User: The target is the ZAD domain-containing protein from Leptidea sinapis.

Target sequence: MNEGLNHKCRACLALDKEMISFDEKVILIFNDLTNLEVKSNDGLPQHVCKSCWDIIELFIQFRERCMSVNWSLRNNLKNLENIFLASGVNSKN

Starting binder: SSRLEQRMLIRAYQRASRKKAEREGSERVRREGEEFVRRMVRAYERGDDEAFERVFREAARRL

The two are predicted to dock like this:
Amino acid sequence: MNEGLNHKCRACLALDKEMISFDEKVILIFNDLTNLEVKSNDGLPQHVCKSCWDIIELFIQFRERCMSVNWSLRNNLKNLENIFLASGVNSKN
Amino acid sequence: SSRLEQRMLIRAYQRASRKKAEREGSERVRREGEEFVRRMVRAYERGDDEAFERVFREAARRL
């Protein structure tokens, strides 16, 4: 991998776009979605363009929605309450 | 940080912490991660953004 890649988006290799820099929050979220195990010192691009970041956020929101709906459907079969946000952290999904 | 961002960080941390505990075979690491998740959730539910940031930074350092 050559150094010319360092100025590109980590997700799509685009240049000359608004970039979101990797900090510990962005890296954690990016790795949660992709399982790529990005590290701040891996010698590869340390930012993602805004459009790719918007896509990442959308997928994570969709995943959260699907998990919440699934939990709600299962609880409706048992006639149990929905656990919205707290179960999103500790849910049985 | 926004409410959505905080939820995303809680879930991302929980998954990362569970992976670490499994790799290391460590119940102590698992329980530590669960405690950080509880603290982040409490701060989130209270709307206490400052407390959320403090807990998250501590949790991330130990990850």
């Amino acid at each position: 991998m050559n150094e010319g890649l360092n100025h590109k988006c980590r997700a799509c290799l685009a240049l000359d776009k608004e970039m979101i820099s990797f900090d510990e929050k962005v890296i954690l979220i990016f790795n949660d979605l992709t399982n790529l195990e990005v590290k701040s010192n891996d010698g590869l691009p340390q930012h993602v363009c805004k459009s790719c970041w918007d896509i990442i956020e959308l997928f994570i929101q969709f995943r959260e929605r699907c998990m919440s709906v699934n939990w709600s459907l299962r609880n409706n079969l048992k006639n149990l309450e929905n656990i919205f946000l707290a179960s999103g952290v500790n849910s049985k999904n | 940080s926004s409410r959505l961002e905080q939820r995303m960080l809680i879930r991302a941390y929980q998954r990362a912490s569970r992976k670490k505990a499994e790799r290391e075979g460590s119940e102590r690491v698992r329980r530590e991660g669960e405690e950080f998740v509880r603290r982040m959730v409490r701060a989130y539910e209270r709307g206490d953004d400052e407390a959320f940031e403090r807990v998250f930074r501590e949790a991330a350092r130990r990850l």

Model: All structures and outcomes here are computed predictions, untested by experiment.

User: The first step is K19→W, replacing a lysine that hydrogen-bonds to target N35. Is it correct to say that this variant outperforms the starting binder?

Model: No, it is predicted to underperform. W19 only grazes target N35 and E37, and although binder R11 gains contact with target R63, the ring seems a poor substitute for lysine's flexible, polar reach.

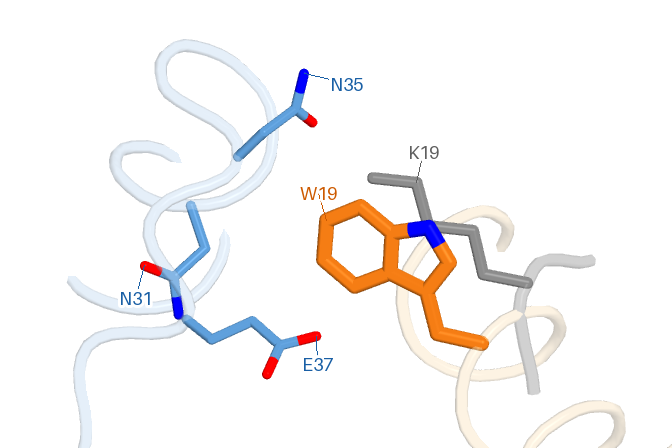
K19→W near target N31, N35 and E37, with the old side chain gray, the new one orange and target residues blue. Each close-up shows one of several predicted models, with close polar atoms joined by dashes; only those that persist from model to model count as bonds in the text.

User: Is the binder improved by L9→D + Q14→F + Y44→L? L9 rests against target K25 and I29; the other two make no lasting target contact.

Model: It appears not; predicted binding worsens sharply, and no reliable pose emerges. Placing a charge against hydrophobic target I29 could be costly, but any of the edits may contribute.

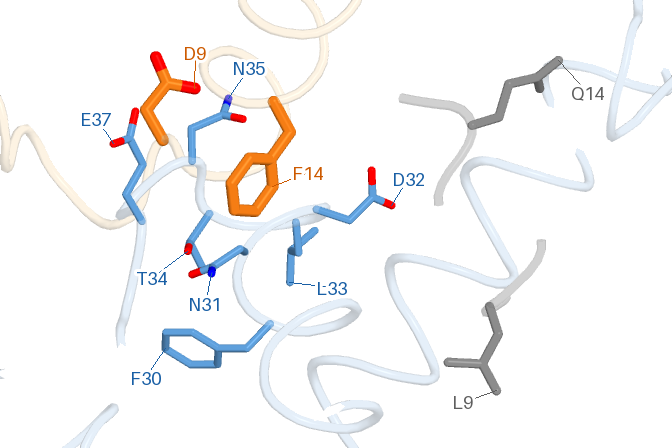
L9→D and Q14→F laid onto the earlier pose, near target F30 through N35 and E37.

User: Binder Y13 brushes target L28. Would you expect Y13→M to help engagement?

Model: No, predicted engagement seems unaffected. Flexible, nonpolar M13 settles against that leucine, but the closer contact brings no evident gain.

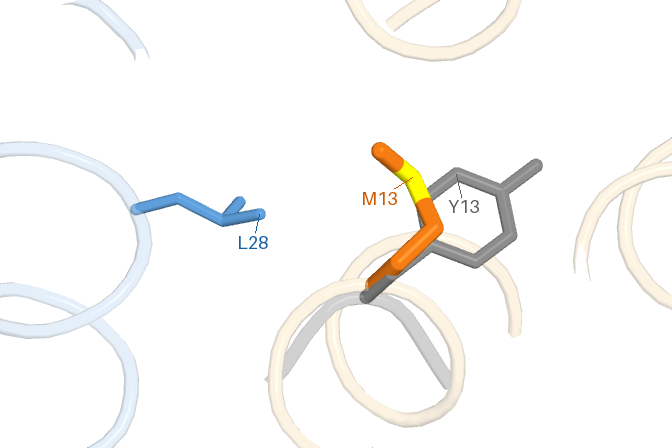
Y13→M beside target L28.

User: Y13→G + Y44→L changes that same tyrosine and the one without steady target contact. Does the binder bind more or less avidly?

Model: Far less avidly, the predictions suggest, with no dependable pose. Glycine may destabilize the first helix. Y44→L also appeared in the other variant without a pose, so it could be disturbing the fold, but it is not tested alone.

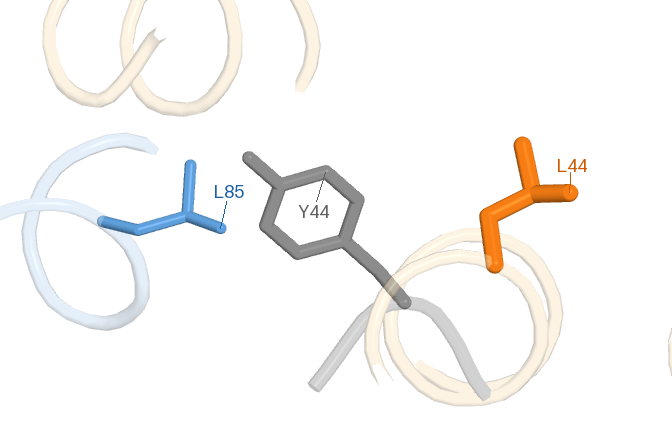
Y44→L laid onto the earlier pose, near target L85.

User: L4, in the binder's N-terminal loop, touches target Q61. Choose one label for L4→I: beneficial, detrimental, or neutral.

Model: Neutral, as modelled. I4 holds no steady target contact, suggesting that touching Q61 contributes little.

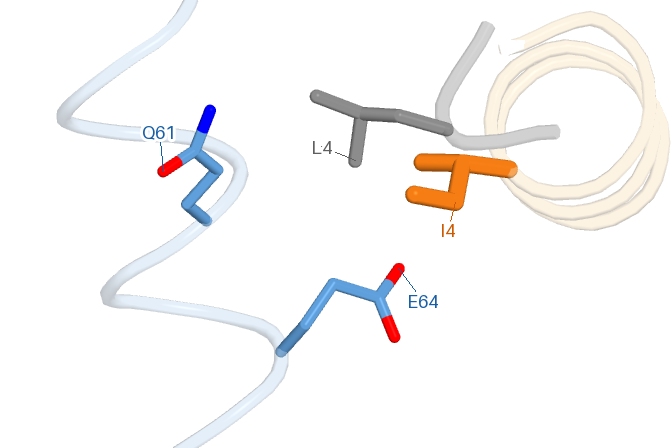
L4→I near target Q61 and E64.

User: Binder R11 lies against target E64 and forms a salt bridge with it. Does R11→A outperform the running best?

Model: No, predicted performance is on par. A11 only skims target E64, while binder A60 gains contact with target E24. The salt bridge looks dispensable in this design.

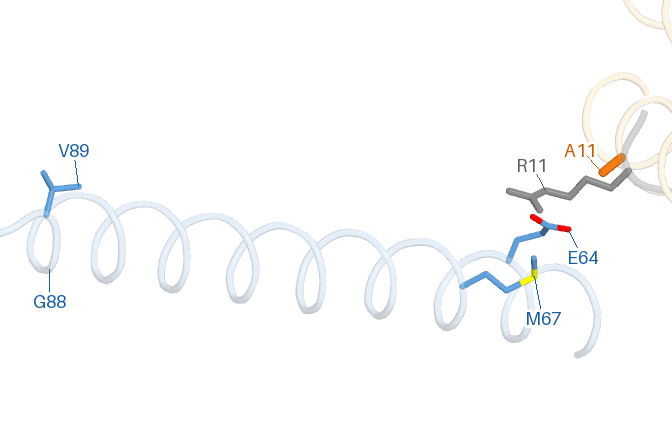
R11→A with target E64, M67, G88 and V89.

User: M8, early in the first helix, contacts target I29 and I60. Is the binder improved by M8→P?

Model: It appears so; predicted binding is better, and this becomes the running best. P8 sits against target I60 and E64, and binder A60 meets target E24. Binder E5 loses its salt bridge to target K25, and L4 leaves target Q61 for K25 and W53. Proline is often tolerated near a helix's start, where its rigid ring may redirect the preceding loop.

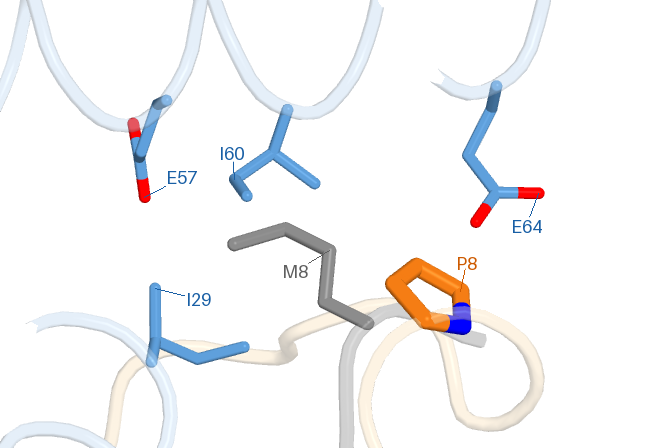
M8→P among target I29, E57, I60 and E64.

User: Would you expect A12→I + R15→N + R23→H to help? A12 contacts target L28 and D32, R15 forms a salt bridge with D32 near positively charged target R63, and R23 grazes target E37.

Model: No, it should hinder engagement severely, according to the prediction. I12 adds target I29 and I60 to its contacts, but N15 hardly reaches D32 and H23 has no steady partner. The pose shifts, bringing binder R57 to target D23 and K25. Crowding at position 12 or the lost salt bridge could be responsible.

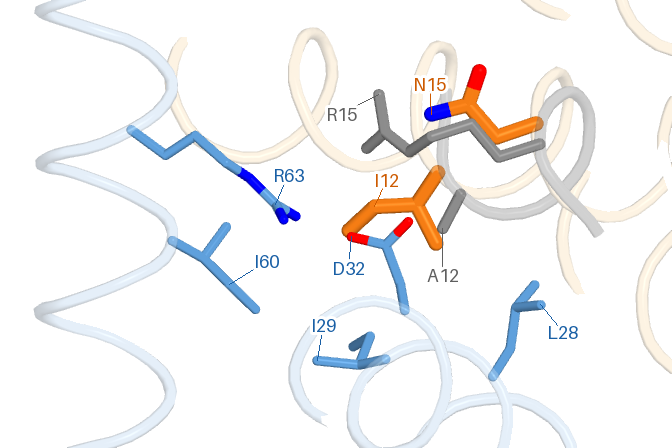
A12→I and R15→N with target L28, I29, D32, I60 and R63.

User: S1 has no lasting target contact, L4 now touches target K25 and W53, and A60 touches target E24. After S1→Q + L4→I + A60→Y, is binding more or less avid?

Model: More avid in the prediction, so all three edits enter the running best. Q1 brushes target I20, Y60 keeps the E24 contact, and I4 nestles among target K25, V26, I29 and W53. L4→I was neutral earlier; with P8 present it may suit this largely hydrophobic patch, though the other edits could account for the gain.

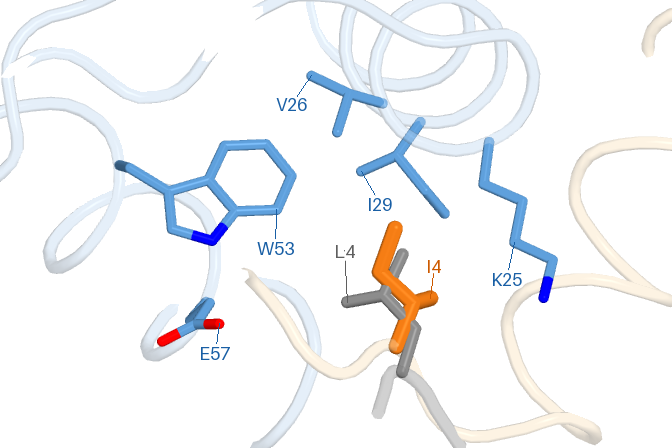
L4→I among target K25, V26, I29, W53 and E57.

User: Binder K19 still hydrogen-bonds to target N35. Is K19→E beneficial, detrimental, or neutral?

Model: Strongly detrimental, as computed. E19 has no stable partner, and gains elsewhere, including a salt bridge from binder R7 to target E64, do not compensate. Glutamate cannot donate lysine's hydrogen bond and may be repelled by nearby target E37. Together with the tryptophan result, this favors lysine here.

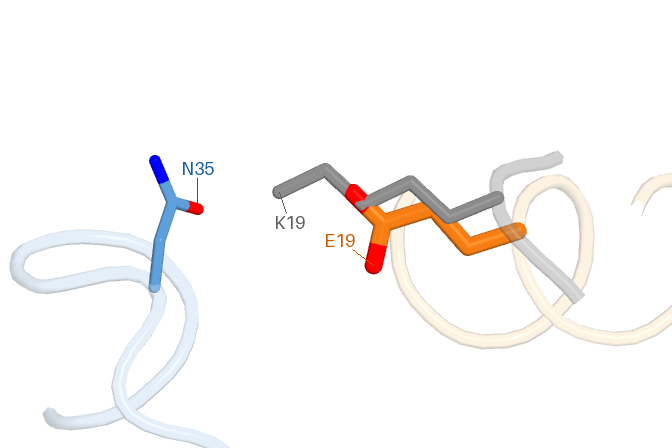
K19→E beside target N35.

User: Does Q1→I + A16→K outperform the running best? Q1 lightly touches target I20, and A16 lightly touches target L28.

Model: No, it is predicted to underperform badly. I1 grazes target K25, K16 presses against L28, and the pose shifts. Binder E5 regains its salt bridge to K25, but I4 loses target K25, V26 and I29. The long lysine may pry the binder out of position, though its effect is not isolated.

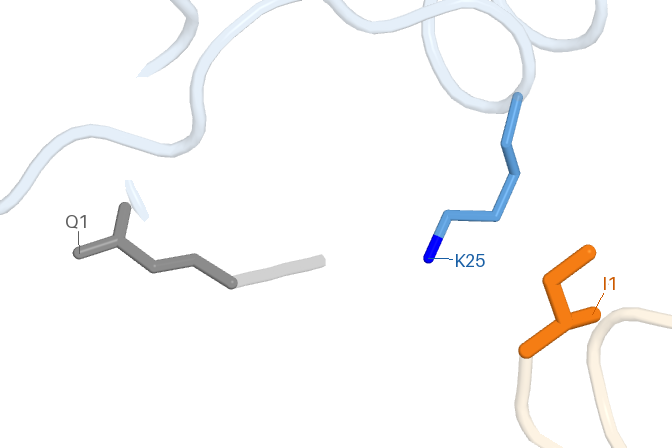
Q1→I near target K25, with the old binder laid onto the new pose.

User: Is the binder improved by R15→N + E53→R + F56→H? R15 pairs with target D32 and touches R63, E53 pairs with target K25, and F56 covers target E24, K25 and L28.

Model: It appears not; modelled binding is much worse. N15 keeps a hydrogen bond to D32, R53 loses its partner, and H56 retains only K25, although binder Y60 reaches target L28. Losing both salt bridges and some nonpolar cover probably contributes, in unknown shares.

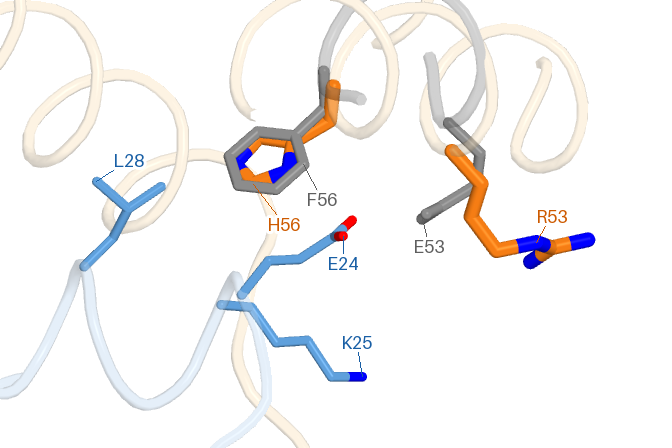
F56→H and E53→R with target E24, K25 and L28.

User: Would you expect R11→T + A16→E + E53→I to help? R11 pairs with target E64 and touches M67, A16 skims target L28, and E53 pairs with target K25.

Model: No, predicted engagement suffers greatly, and no trustworthy pose is found. Since R11 was replaceable earlier, an acid near target D32 or the loss of K25's charged partner seems a likelier cause.

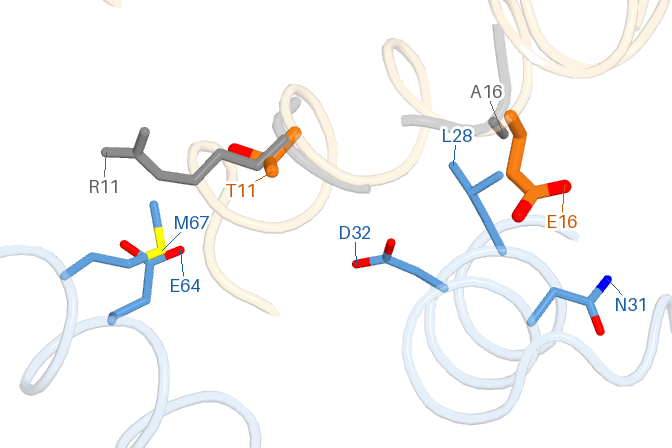
A16→E and R11→T with target L28, N31, D32, E64 and M67.

User: Q1 brushes target I20, K19 bonds to target N35, and R57 brushes target E24. After Q1→M + K19→Y + R57→N, is binding more or less avid?

Model: Much less avid, by the prediction. M1 and N57 make no steady contact, while Y19 trades N35 for a hydrogen bond and packing with target E37. This fits a preference for lysine at 19, although the other edits may also hurt.

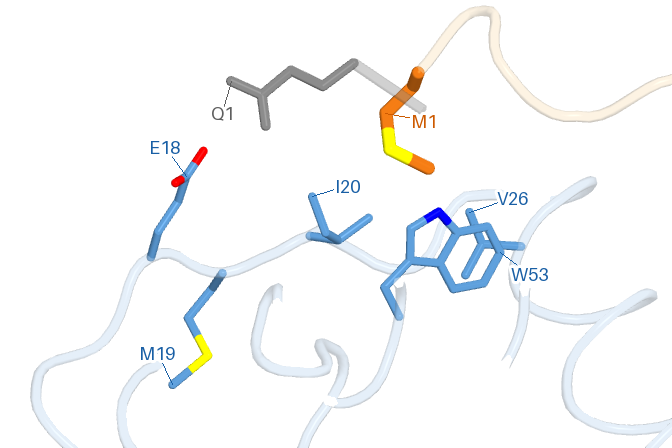
Q1→M near target E18, M19, I20, V26 and W53.

User: Binder R3 makes glancing contact with target E57. Which label fits R3→W: beneficial, detrimental, or neutral?

Model: Neutral, in the prediction. W3 touches E57 just as lightly, so this loop position probably contributes little with either side chain.

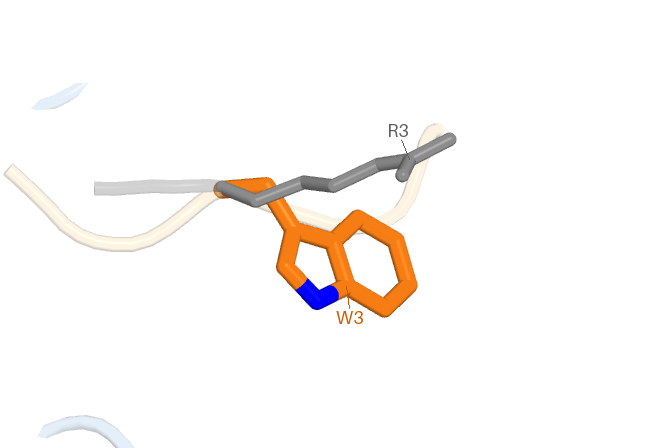
R3→W, with no target residue close enough to be drawn.

User: S2 touches and hydrogen-bonds to target W53, while M40, in the second helix, has no steady target contact. Does S2→P + M40→L outperform the running best?

Model: Yes, it is predicted to, and both edits carry forward. P2 gives up the hydrogen bond but fits against target I20, V26 and W53, and binder Q1 gains a hydrogen bond to target D23. Proline plausibly stiffens the loop while covering nonpolar surface. L40 still has no steady target contact but could help through the fold.

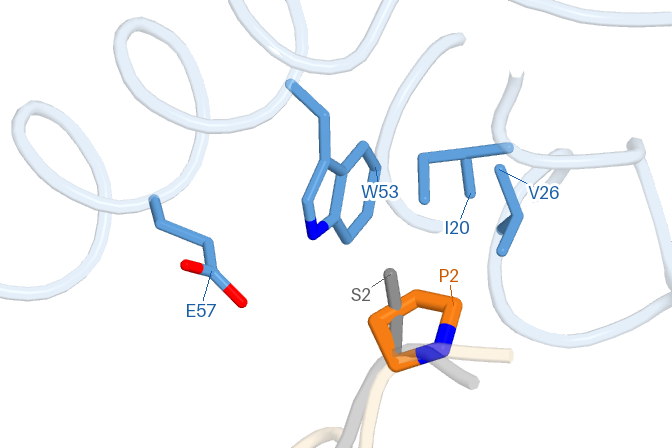
S2→P with target I20, V26, W53 and E57.

User: Q1 now rests against target S21 and hydrogen-bonds to its backbone and to D23. Is the binder improved by Q1→A?

Model: It appears not; predicted binding is about the same. A1 loses those contacts, suggesting that hydrogen bonds at this chain end add little. Q1 stays.

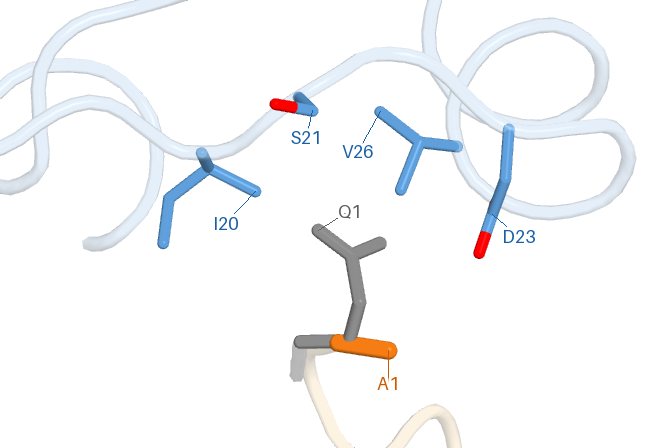
Q1→A near target I20, S21, D23 and V26.

User: Which design is best overall, and what does this target want?

Model: The best carries S1→Q + S2→P + L4→I + M8→P + M40→L + A60→Y. It has a confidently modelled interface and is predicted to bind far better than the start.

Final binder: QPRIEQRPLIRAYQRASRKKAEREGSERVRREGEEFVRRLVRAYERGDDEAFERVFREAYRRL

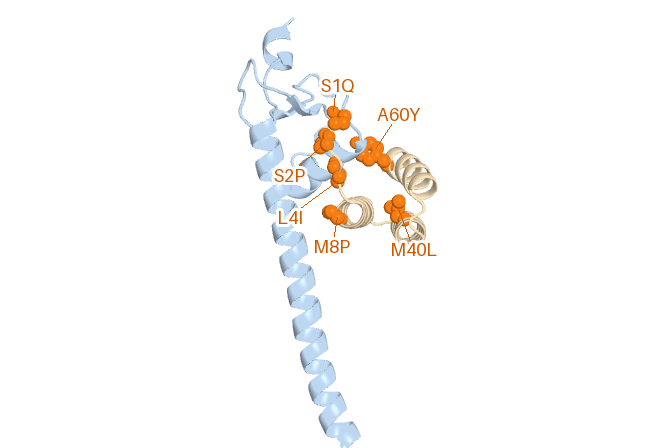
The final complex, with the target pale blue, the binder pale orange and side chains that differ from the start as orange spheres.

The predictions favor compact nonpolar side chains along the binder's N-terminal stretch: P2 and I4 on the target patch formed by I20, V26, I29 and W53, and P8 against target I60. Only P8's benefit is shown in isolation. Binder L9, A12 and F56 cover target K25, L28 and I29, with Y60 against E24.

They also favor keeping binder K19 for target N35 and, less certainly, R15 for target D32 and E53 for target K25. Binder positions 1, 3, 11 and 13 each tolerate the single edit tried there.

Avoid acidic or aromatic residues at binder position 19. Combinations that enlarge A12 or A16, put an acid at 9, or replace Y44 also fare poorly in the predictions, though individual blame is uncertain. Extra contacts alone are no sign of improvement, especially when the pose shifts to make them.